Nanobody edits against a Corynebacterium DUF2383 protein

The site on this DUF2383 domain-containing protein from Corynebacterium poses a problem of mixed chemistry. Its helices present glycines and alanines with little side chain to grip, alongside larger nonpolar residues and flexible, positively charged lysines. The binder is a nanobody, and its three loops, CDR1 to CDR3, have to fit this uneven surface.

Target sequence: MTDLKSTLTGANRDAVVSDMAAFIESSVSGLSGFTGMAIKGAVGAARKADQNVISKGVNRLLPEFADALDPHWRSYRENGAHSGFGDYLEEHHTEVTDSILAVADRNADSIDQPAVAKVYSSVRGKLTGIINDHLGGLGSVIEKHAA

Starting nanobody: EVQLQASGGGLVQAGGSLRLSCAASGRISELSFMAWFRQAPGKEREFVTAISWSGDVTSYTDSVKGRFTISRDNAKNTVYLEMNSLKPEDTAVYYCATVSLGTLLLSDDLTDPEYWGQGTQVTVSS

Here is the predicted structure of the unmutated complex.
Amino acid sequence: MTDLKSTLTGANRDAVVSDMAAFIESSVSGLSGFTGMAIKGAVGAARKADQNVISKGVNRLLPEFADALDPHWRSYRENGAHSGFGDYLEEHHTEVTDSILAVADRNADSIDQPAVAKVYSSVRGKLTGIINDHLGGLGSVIEKHAA
Amino acid sequence: EVQLQASGGGLVQAGGSLRLSCAASGRISELSFMAWFRQAPGKEREFVTAISWSGDVTSYTDSVKGRFTISRDNAKNTVYLEMNSLKPEDTAVYYCATVSLGTLLLSDDLTDPEYWGQGTQVTVSS
């Protein structure tokens, strides 16, 4: 089985980045409540600093992100218990979300734009819940390109 | 320190319109929201509407949706509230305020803003 990193960062990399950025934008747009309002405002501020901040972040992190998810992708493909990768990710949400955040945290110090770095530190405490709530869609995006 | 000056209140008949302004002196963070609150006689202040620094994110309490529009002009450091189809229930003192990103992320409501402006009276007669 070809590893997930090679699959997602190969010839289709631009399409993967585009779909993932669109997914993140849609997910942020759907957030509700005062926390949702705060995160939408923070993303808006980050975009004023760099209008391509989401796409650039996705592209930068994609290899490490794929490596973090590769064990989960392999387990999903080896088992027939789930109808989709999103369902697998939701069932294993604690470990999956921790793996995703470990990648983001490791890379937080290399954020080039001070305003973007400030946004990340401000919202970091809410990301576990937000990621958990969007694992279904995340899995669908990945499976679209990896299957 | 930020100082906020709310203005534009007055007496208007039901169905009428008013435009409130809130001018800020001092620097407002790009991560802050500007908000309008109101306090009717004998009631606690309640959230009316808020707008992000960029202007892209707005929120309205249900009772004003479709009738009130918040906007901002960062060059003038000013926030506006267009109030249309006014009802007697809209009678209140209207306050503008800033709310930091940190306050929003740590709080379930907006009852404790960092800075309050002086209020402006809006009276809607039937």
């Amino acid at each position: 089985m070809t590893d997930l990193k090679s699959t997602l960062t190969g010839a289709n990399r631009d399409a993967v980045v585009s779909d993932m950025a669109a997914f993140i934008e849609s997910s942020v747009s759907g957030l509700s409540g005062f926390t949702g309002m705060a995160i939408k405002g923070a993303v808006g501020a980050a975009r004023k600093a760099d209008q391509n901040v989401i796409s650039k972040g996705v592209n930068r992190l994609l290899p490490e992100f794929a490596d973090a998810l590769d064990p989960h992708w392999r387990s999903y493909r080896e088992n027939g218990a789930h109808s989709g990768f999103g369902d697998y990710l939701e069932e294993h949400h604690t470990e999956v979300t921790d793996s995703i955040l470990a990648v983001a945290d490791r890379n937080a110090d290399s954020i080039d734009q001070p305003a973007v770095a400030k946004v990340y530190s401000s919202v970091r405490g809410k990301l576990t819940g937000i990621i958990n709530d969007h694992l279904g869609g995340l899995g669908s995006v990945i499976e679209k390109h990896a299957a | 320190e930020v100082q906020l000056q709310a203005s534009g209140g007055g007496l208007v008949q039901a169905g009428g319109s008013l435009r409130l302004s809130c001018a800020a002196s001092g620097r407002i963070s790009e991560l802050s929201f500007m908000a309008w609150f109101r306090q009717a006689p004998g009631k606690e202040r309640e959230f009316v509407t808020a707008i992000s620094w960029s202007g892209d994110v707005t929120s309205y309490t249900d009772s004003v949706k479709g009738r009130f529009t918040i906007s901002r002009d960062n060059a003038k450091n000013t926030v506006y509230l267009e109030m249309n189809s006014l009802k007697p229930e809209d009678t209140a003192v209207y306050y503008c305020a800033t709310v930091s990103l940190g306050t929003l992320l740590l709080s379930d409501d907006l009852t404790d803003p960092e800075y309050w402006g002086q209020g402006t009276q809006v009276t809607v007669s039937s």

Every structure and binding effect here is a model's prediction, and none is measured. Numbering runs sequentially along each chain, without an antibody scheme. Each candidate is made from and compared with the reference, the best design so far, which is initially the starting nanobody.

For Leu101Val in CDR3, the model expects binding to rise sharply. Leucine touches the target's Ala38 and Ala42, while valine keeps only Ala38. The binder's Leu31 now reaches Ala42 and Val119, and its Ser54 meets Gly44, although its Ala50 loses Met37. The shorter, branched side chain may let neighbouring loops settle against the helices. This candidate becomes the reference.

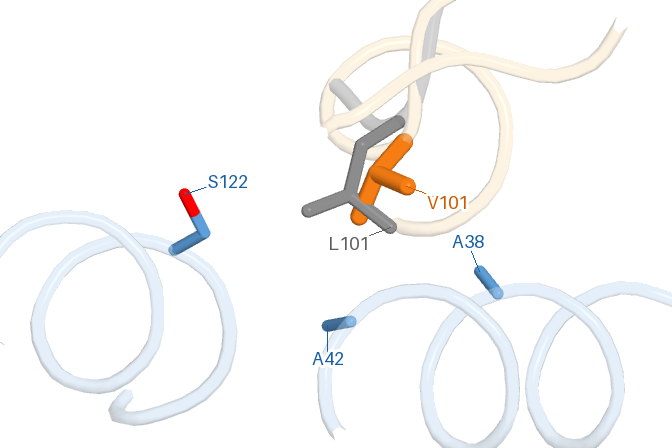
Leu101Val near target Ala38, Ala42 and Ser122, with the old side chain gray, the new one orange and target residues blue. These views use one predicted model apiece and draw its polar contacts as dashes; the discussion ignores those that don't recur across predictions.

The predicted binding verdict for Val101Ile is steady. Isoleucine adds the target's Gly41 and Ala42 to the Ala38 contact, but the binder's Leu31 loses Val119 and its Leu104 loses Met37. These changes may cancel. Valine and isoleucine both branch close to the backbone, a shape that seems to suit this position. Valine stays.

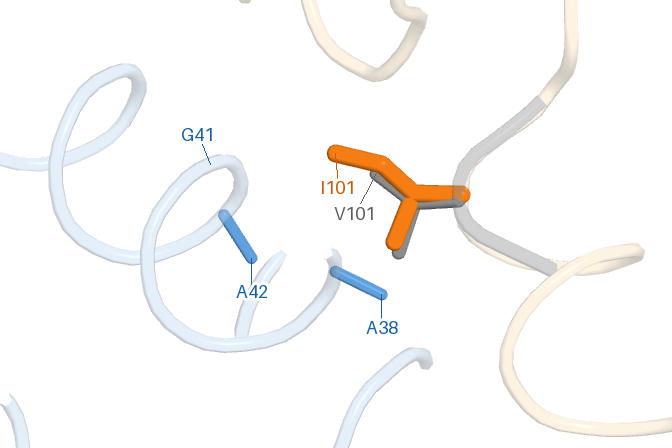
Val101Ile with target Ala38, Gly41 and Ala42.

Where Leu105Met is made in CDR3, modelled affinity is preserved. Methionine trades the target's Thr35 for Ser122 and still lies against Ala38, Ile39, Val123 and Lys126. The backbone hydrogen bond to Lys126 survives too. One flexible nonpolar chain apparently serves as well as another, and the reference is unchanged.

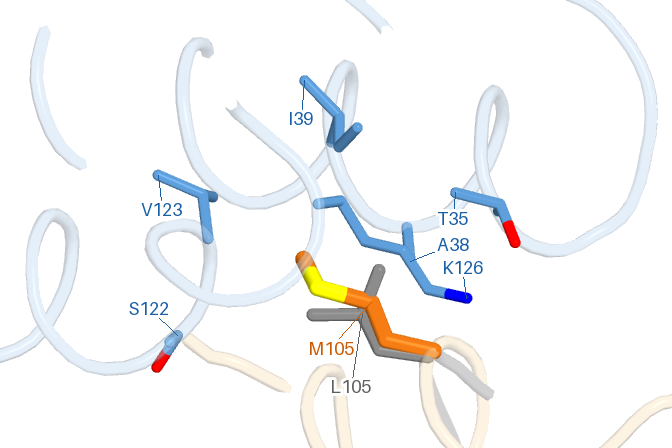
Leu105Met among target Thr35, Ala38, Ile39, Ser122, Val123 and Lys126.

For Phe33Asn + Val57Gly, the model expects binding to fall steeply. In the reference, Phe33 of CDR1 covers the target's Met37, Ala38 and Gly41, and Val57 of CDR2 touches Met37 and Lys40. The candidate has no reliable placement. Both edits strip nonpolar surface from around Met37, a plausible cause that this pair cannot assign to either one. Both are discarded.

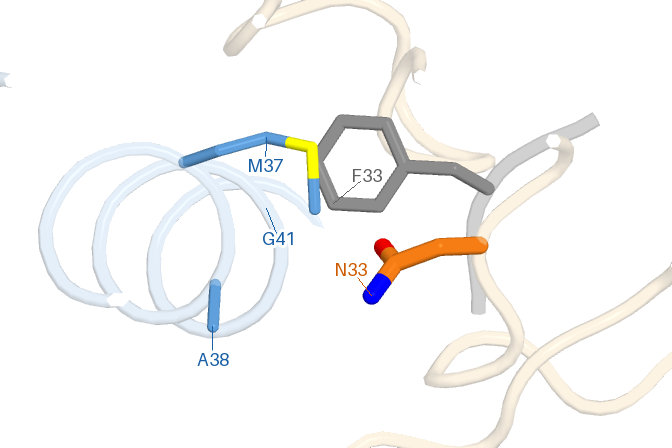
Phe33Asn with target Met37, Ala38 and Gly41.

Ser59Thr in CDR2 leaves the predicted verdict steady. Serine only grazes the target's Phe34 and Met37, whereas threonine, with its extra methyl group, rests against Met37. The firmer contact brings no evident advantage, so serine remains.

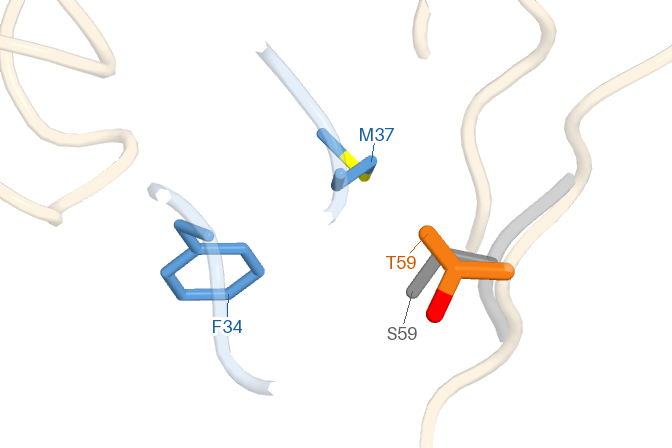
Ser59Thr beside target Phe34 and Met37.

With Leu105Gln, computed affinity is about the same. Glutamine gives up leucine's contacts, including the hydrogen bond to the target's Lys126, and touches Ser122 instead. The whole pose shifts: the binder's Phe33 and Ala50 gain Phe34, and Ala50 regains Met37, while Leu31 leaves Ala42 and Val119 and Phe33 leaves Gly41. The new packing may compensate for the old. The edit is not kept.

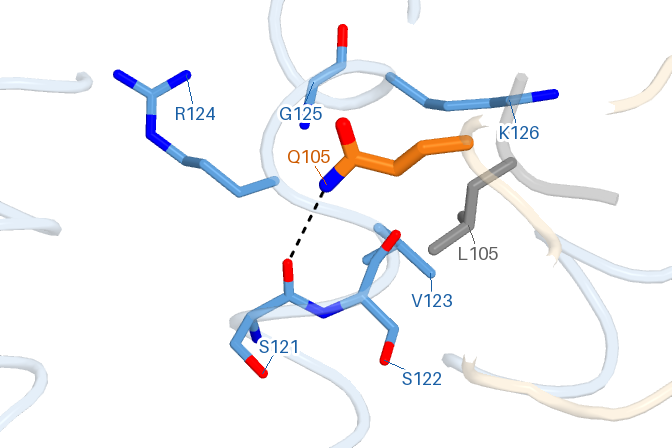
Leu105Gln near target residues Ser121 through Lys126, with the old binder laid onto the new pose.

For Leu110Val in CDR3, the model expects binding to rise. Leucine touches the target's Phe34 and Met37, and valine only Phe34. The binder's Ala50 recovers Met37 and its Leu104 gains Phe34, though Leu31 loses Val119. A smaller side chain may let its neighbours close around these protruding nonpolar residues. This is the new reference.

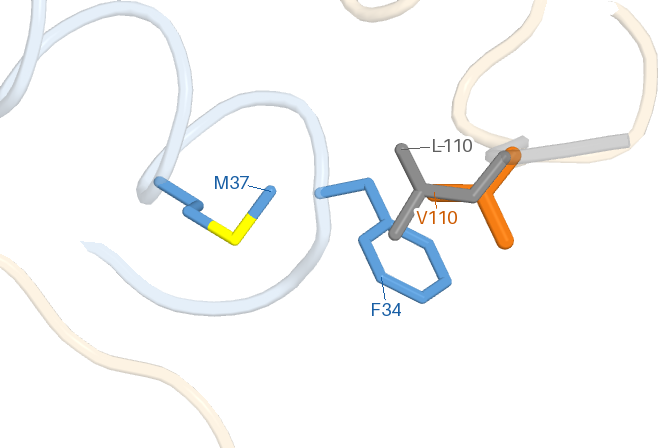
Leu110Val beside target Phe34 and Met37.

The predicted verdict for Leu31Asn + Ala50Lys is much worse. Before the edits, Leu31 of CDR1 rests on the target's Ala42 and Lys118, and Ala50 of CDR2 sits against Met37. Afterwards the model finds no convincing pose. Asparagine weakens a nonpolar contact and lysine puts a long, charged chain where a methyl group fits, so either could be responsible. Neither is carried forward.

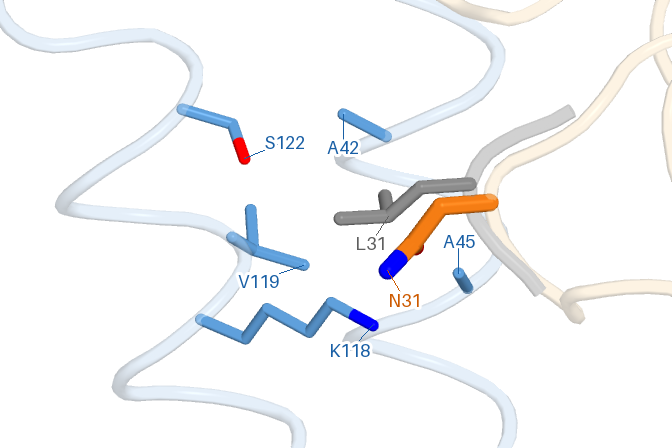
Leu31Asn, laid onto the earlier pose, with target Ala42, Ala45, Lys118, Val119 and Ser122.

Where Ser54Lys + Leu104Asp is made, modelled affinity drops heavily. Ser54 of CDR2 had touched the target's Lys48, and Leu104 of CDR3 had covered Phe34, Met37 and Ala38. The new complex is too uncertain to read. Lysine could repel Lys48, and aspartate would be costly to bury against a nonpolar patch, but the effects are not separated. The reference stands.

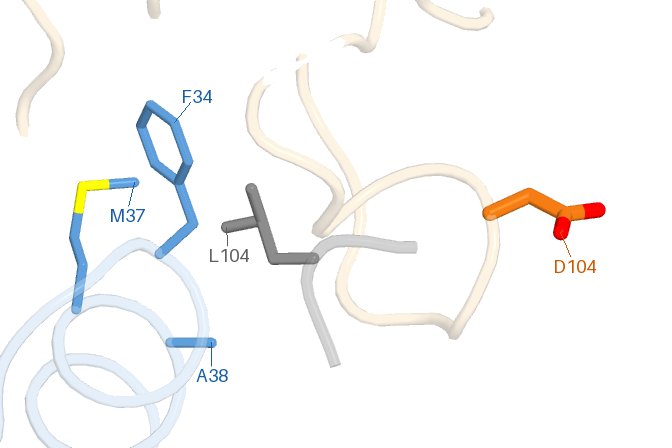
Leu104Asp, laid onto the earlier pose, with target Phe34, Met37 and Ala38.

For Phe33Ala, the model expects a large fall in binding. Removing the ring that covers the target's Met37, Ala38 and Gly41 is enough to leave no dependable pose. Small residues expose a flat stretch of helix that a ring can lie against, and alanine probably cannot span it. This also fits the earlier candidate containing Phe33Asn. Phenylalanine stays.

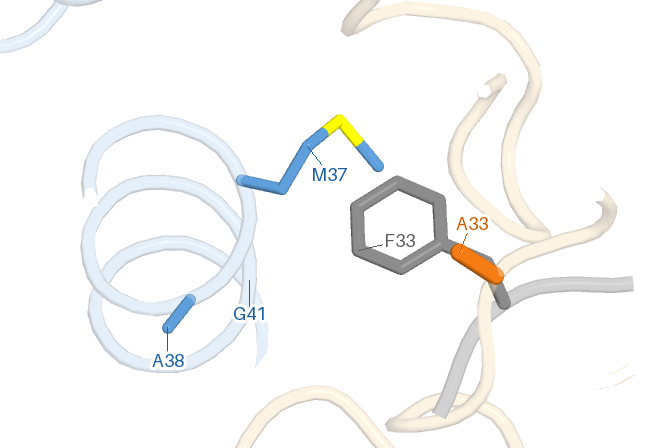
Phe33Ala with target Met37, Ala38 and Gly41.

Ala50Leu + Ser54Glu receives a much worse predicted verdict. Position 50 moves from the target's Met37 to Phe34, and the binder's Leu104 also loses Met37. Glutamate keeps serine's contact with Lys48 and adds Gly44. Leucine may crowd the packing around Met37, but the glutamate cannot be cleared of blame, despite its opposite charge to Lys48. Both edits are dropped.

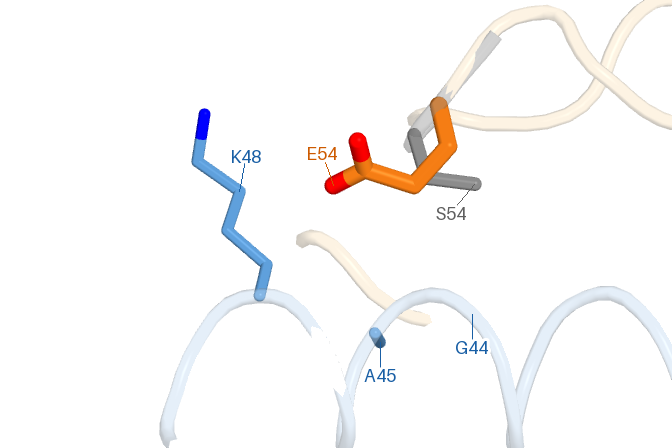
Ser54Glu beside target Gly44, Ala45 and Lys48.

With Gly102Val + Leu104Ile in CDR3, computed affinity climbs. Glycine has no consistent contact, whereas valine reaches the target's Lys118 and Val119. Isoleucine keeps Phe34 and Ala38 but releases Met37. Nearby in the binder, Leu31 trades Lys118 for Ala115, Val101 gains Val119, and Leu105 gains Ser122 while losing its packing against Ile39 and Lys126. Better coverage around Val119 is a plausible explanation, though the credit belongs to the pair. Both edits enter the reference.

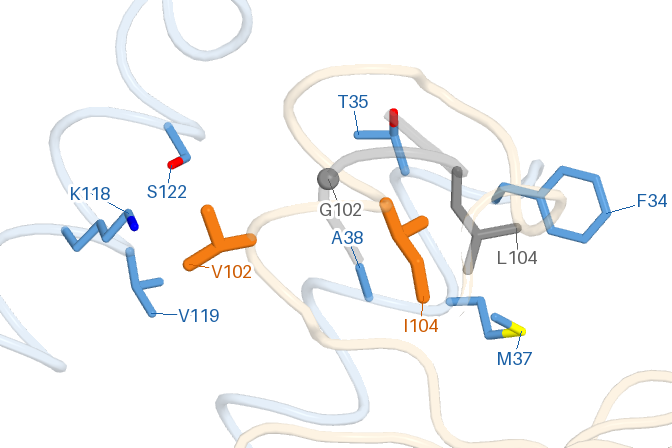
Gly102Val + Leu104Ile with target Phe34, Thr35, Met37, Ala38, Lys118, Val119 and Ser122.

For Leu31Phe, the model expects binding to hold. The ring keeps leucine's contacts with the target's Ala42, Ala115 and Val119 and extends to Ala45 and Val116. The binder's Glu30 also gains Ala45, and its Val102 gains Ser122. There is evidently room, but the contacts do not explain why the wider coverage brings no benefit. Leucine is retained.

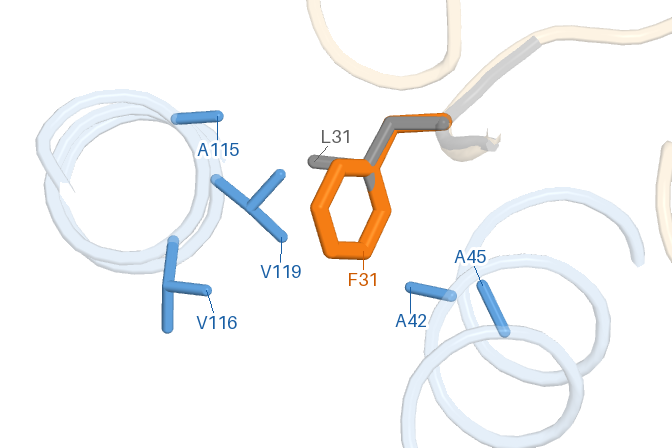
Leu31Phe among target Ala42, Ala45, Ala115, Val116 and Val119.

The predicted verdict for Ser54Phe + Val101Leu is worse. Phenylalanine adds the target's Ala45 to the Lys48 contact, and leucine adds Gly41 and Ala42 to Ala38 and Val119. Meanwhile the binder's Leu31 loses Ala42 and Ala115, and Phe33 loses Gly41. Leucine may be displacing CDR1, which would agree with the first candidate, although Phe54 could contribute. The reference is unchanged.

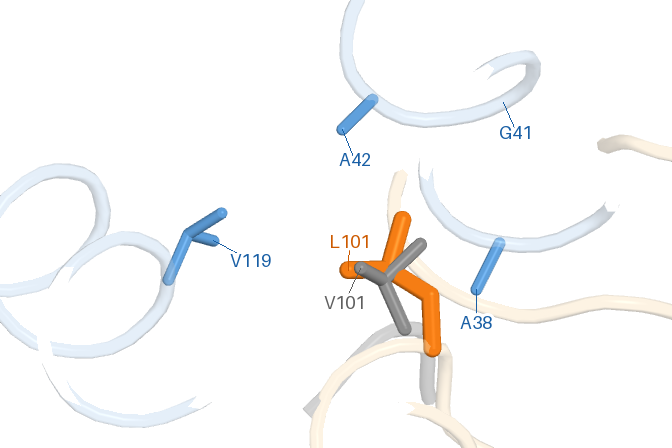
Val101Leu with target Ala38, Gly41, Ala42 and Val119.

Where Leu106Lys is made in CDR3, modelled affinity holds level. Lysine keeps the contact with the target's Ser122 and brings its positive charge near Lys118. Flexible chains and surrounding water may soften the repulsion. The edit is not adopted.

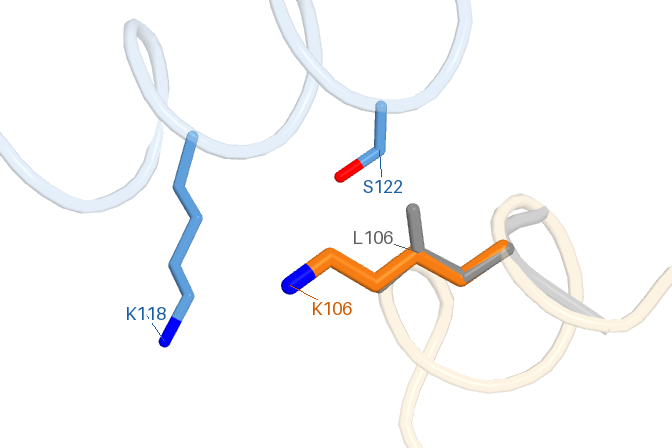
Leu106Lys near target Lys118 and Ser122.

For Val101Met + Leu105Asp, the model expects binding to fall sharply. Val101 had touched the target's Ala38 and Val119, while Leu105 had lain against Thr35, Ala38, Ser122 and Val123 and made a backbone hydrogen bond to Lys126. No trustworthy pose remains. Methionine lacks valine's compact branching, and aspartate brings a full charge where neutral glutamine was tolerated. Either may matter, and neither is kept.

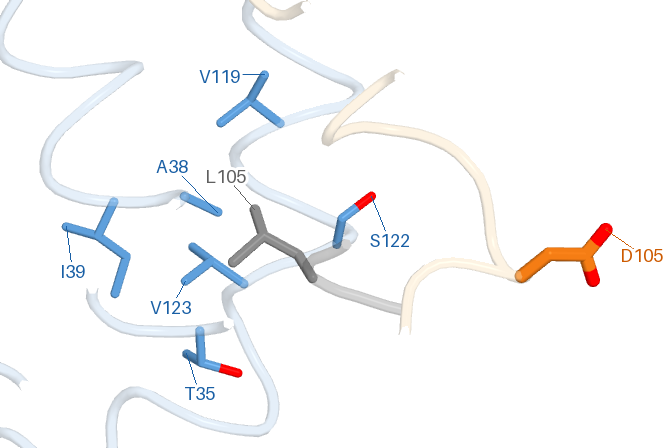
Leu105Asp, laid onto the earlier pose, with target Thr35, Ala38, Ile39, Val119, Ser122 and Val123.

The best design overall carries Leu101Val + Gly102Val + Leu104Ile + Leu110Val, all in CDR3. It is predicted to bind far better than the start, and its interface is modelled with confidence.

Final nanobody: EVQLQASGGGLVQAGGSLRLSCAASGRISELSFMAWFRQAPGKEREFVTAISWSGDVTSYTDSVKGRFTISRDNAKNTVYLEMNSLKPEDTAVYYCATVSVVTILLSDDVTDPEYWGQGTQVTVSS

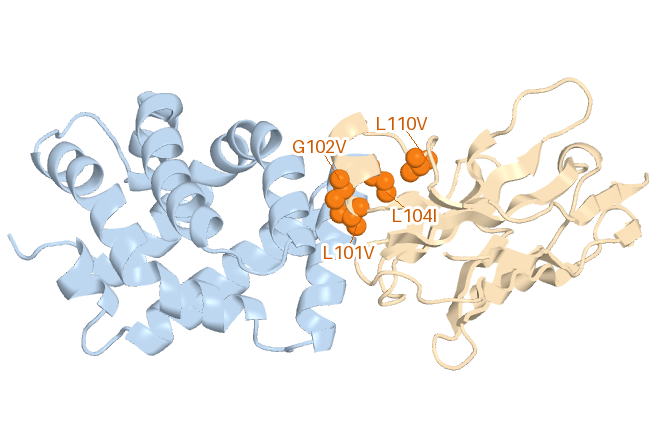
The final complex, with the target pale blue, the binder pale orange and side chains that differ from the start as orange spheres.

Against this target, the predictions favor close nonpolar packing over Phe34, Met37, Ala38 and Val119. On the binder, that means keeping the Phe33 ring and placing compact, branched side chains in CDR3: valine or isoleucine at 101, valine at 110, and Val102 together with Ile104. Leucine or phenylalanine suits position 31, and position 105 accepts leucine, methionine or, with a shifted pose, glutamine. Around this core in the final model, the binder's Phe47 touches Phe34, Val57 and Ser59 touch Met37, Trp53 and Ser54 meet Lys48, and Asp108 hydrogen-bonds to Thr35.

The predictions argue against shrinking Phe33 or returning to leucine at 101. They also caution against bulk at 50, a polar residue at 31 and charge at 54, 104 or 105, though each of these appears only in paired edits. Extra contacts alone do not predict tighter binding here, and the favored side chains seem to be those that cover the helices while leaving their neighbours room to pack.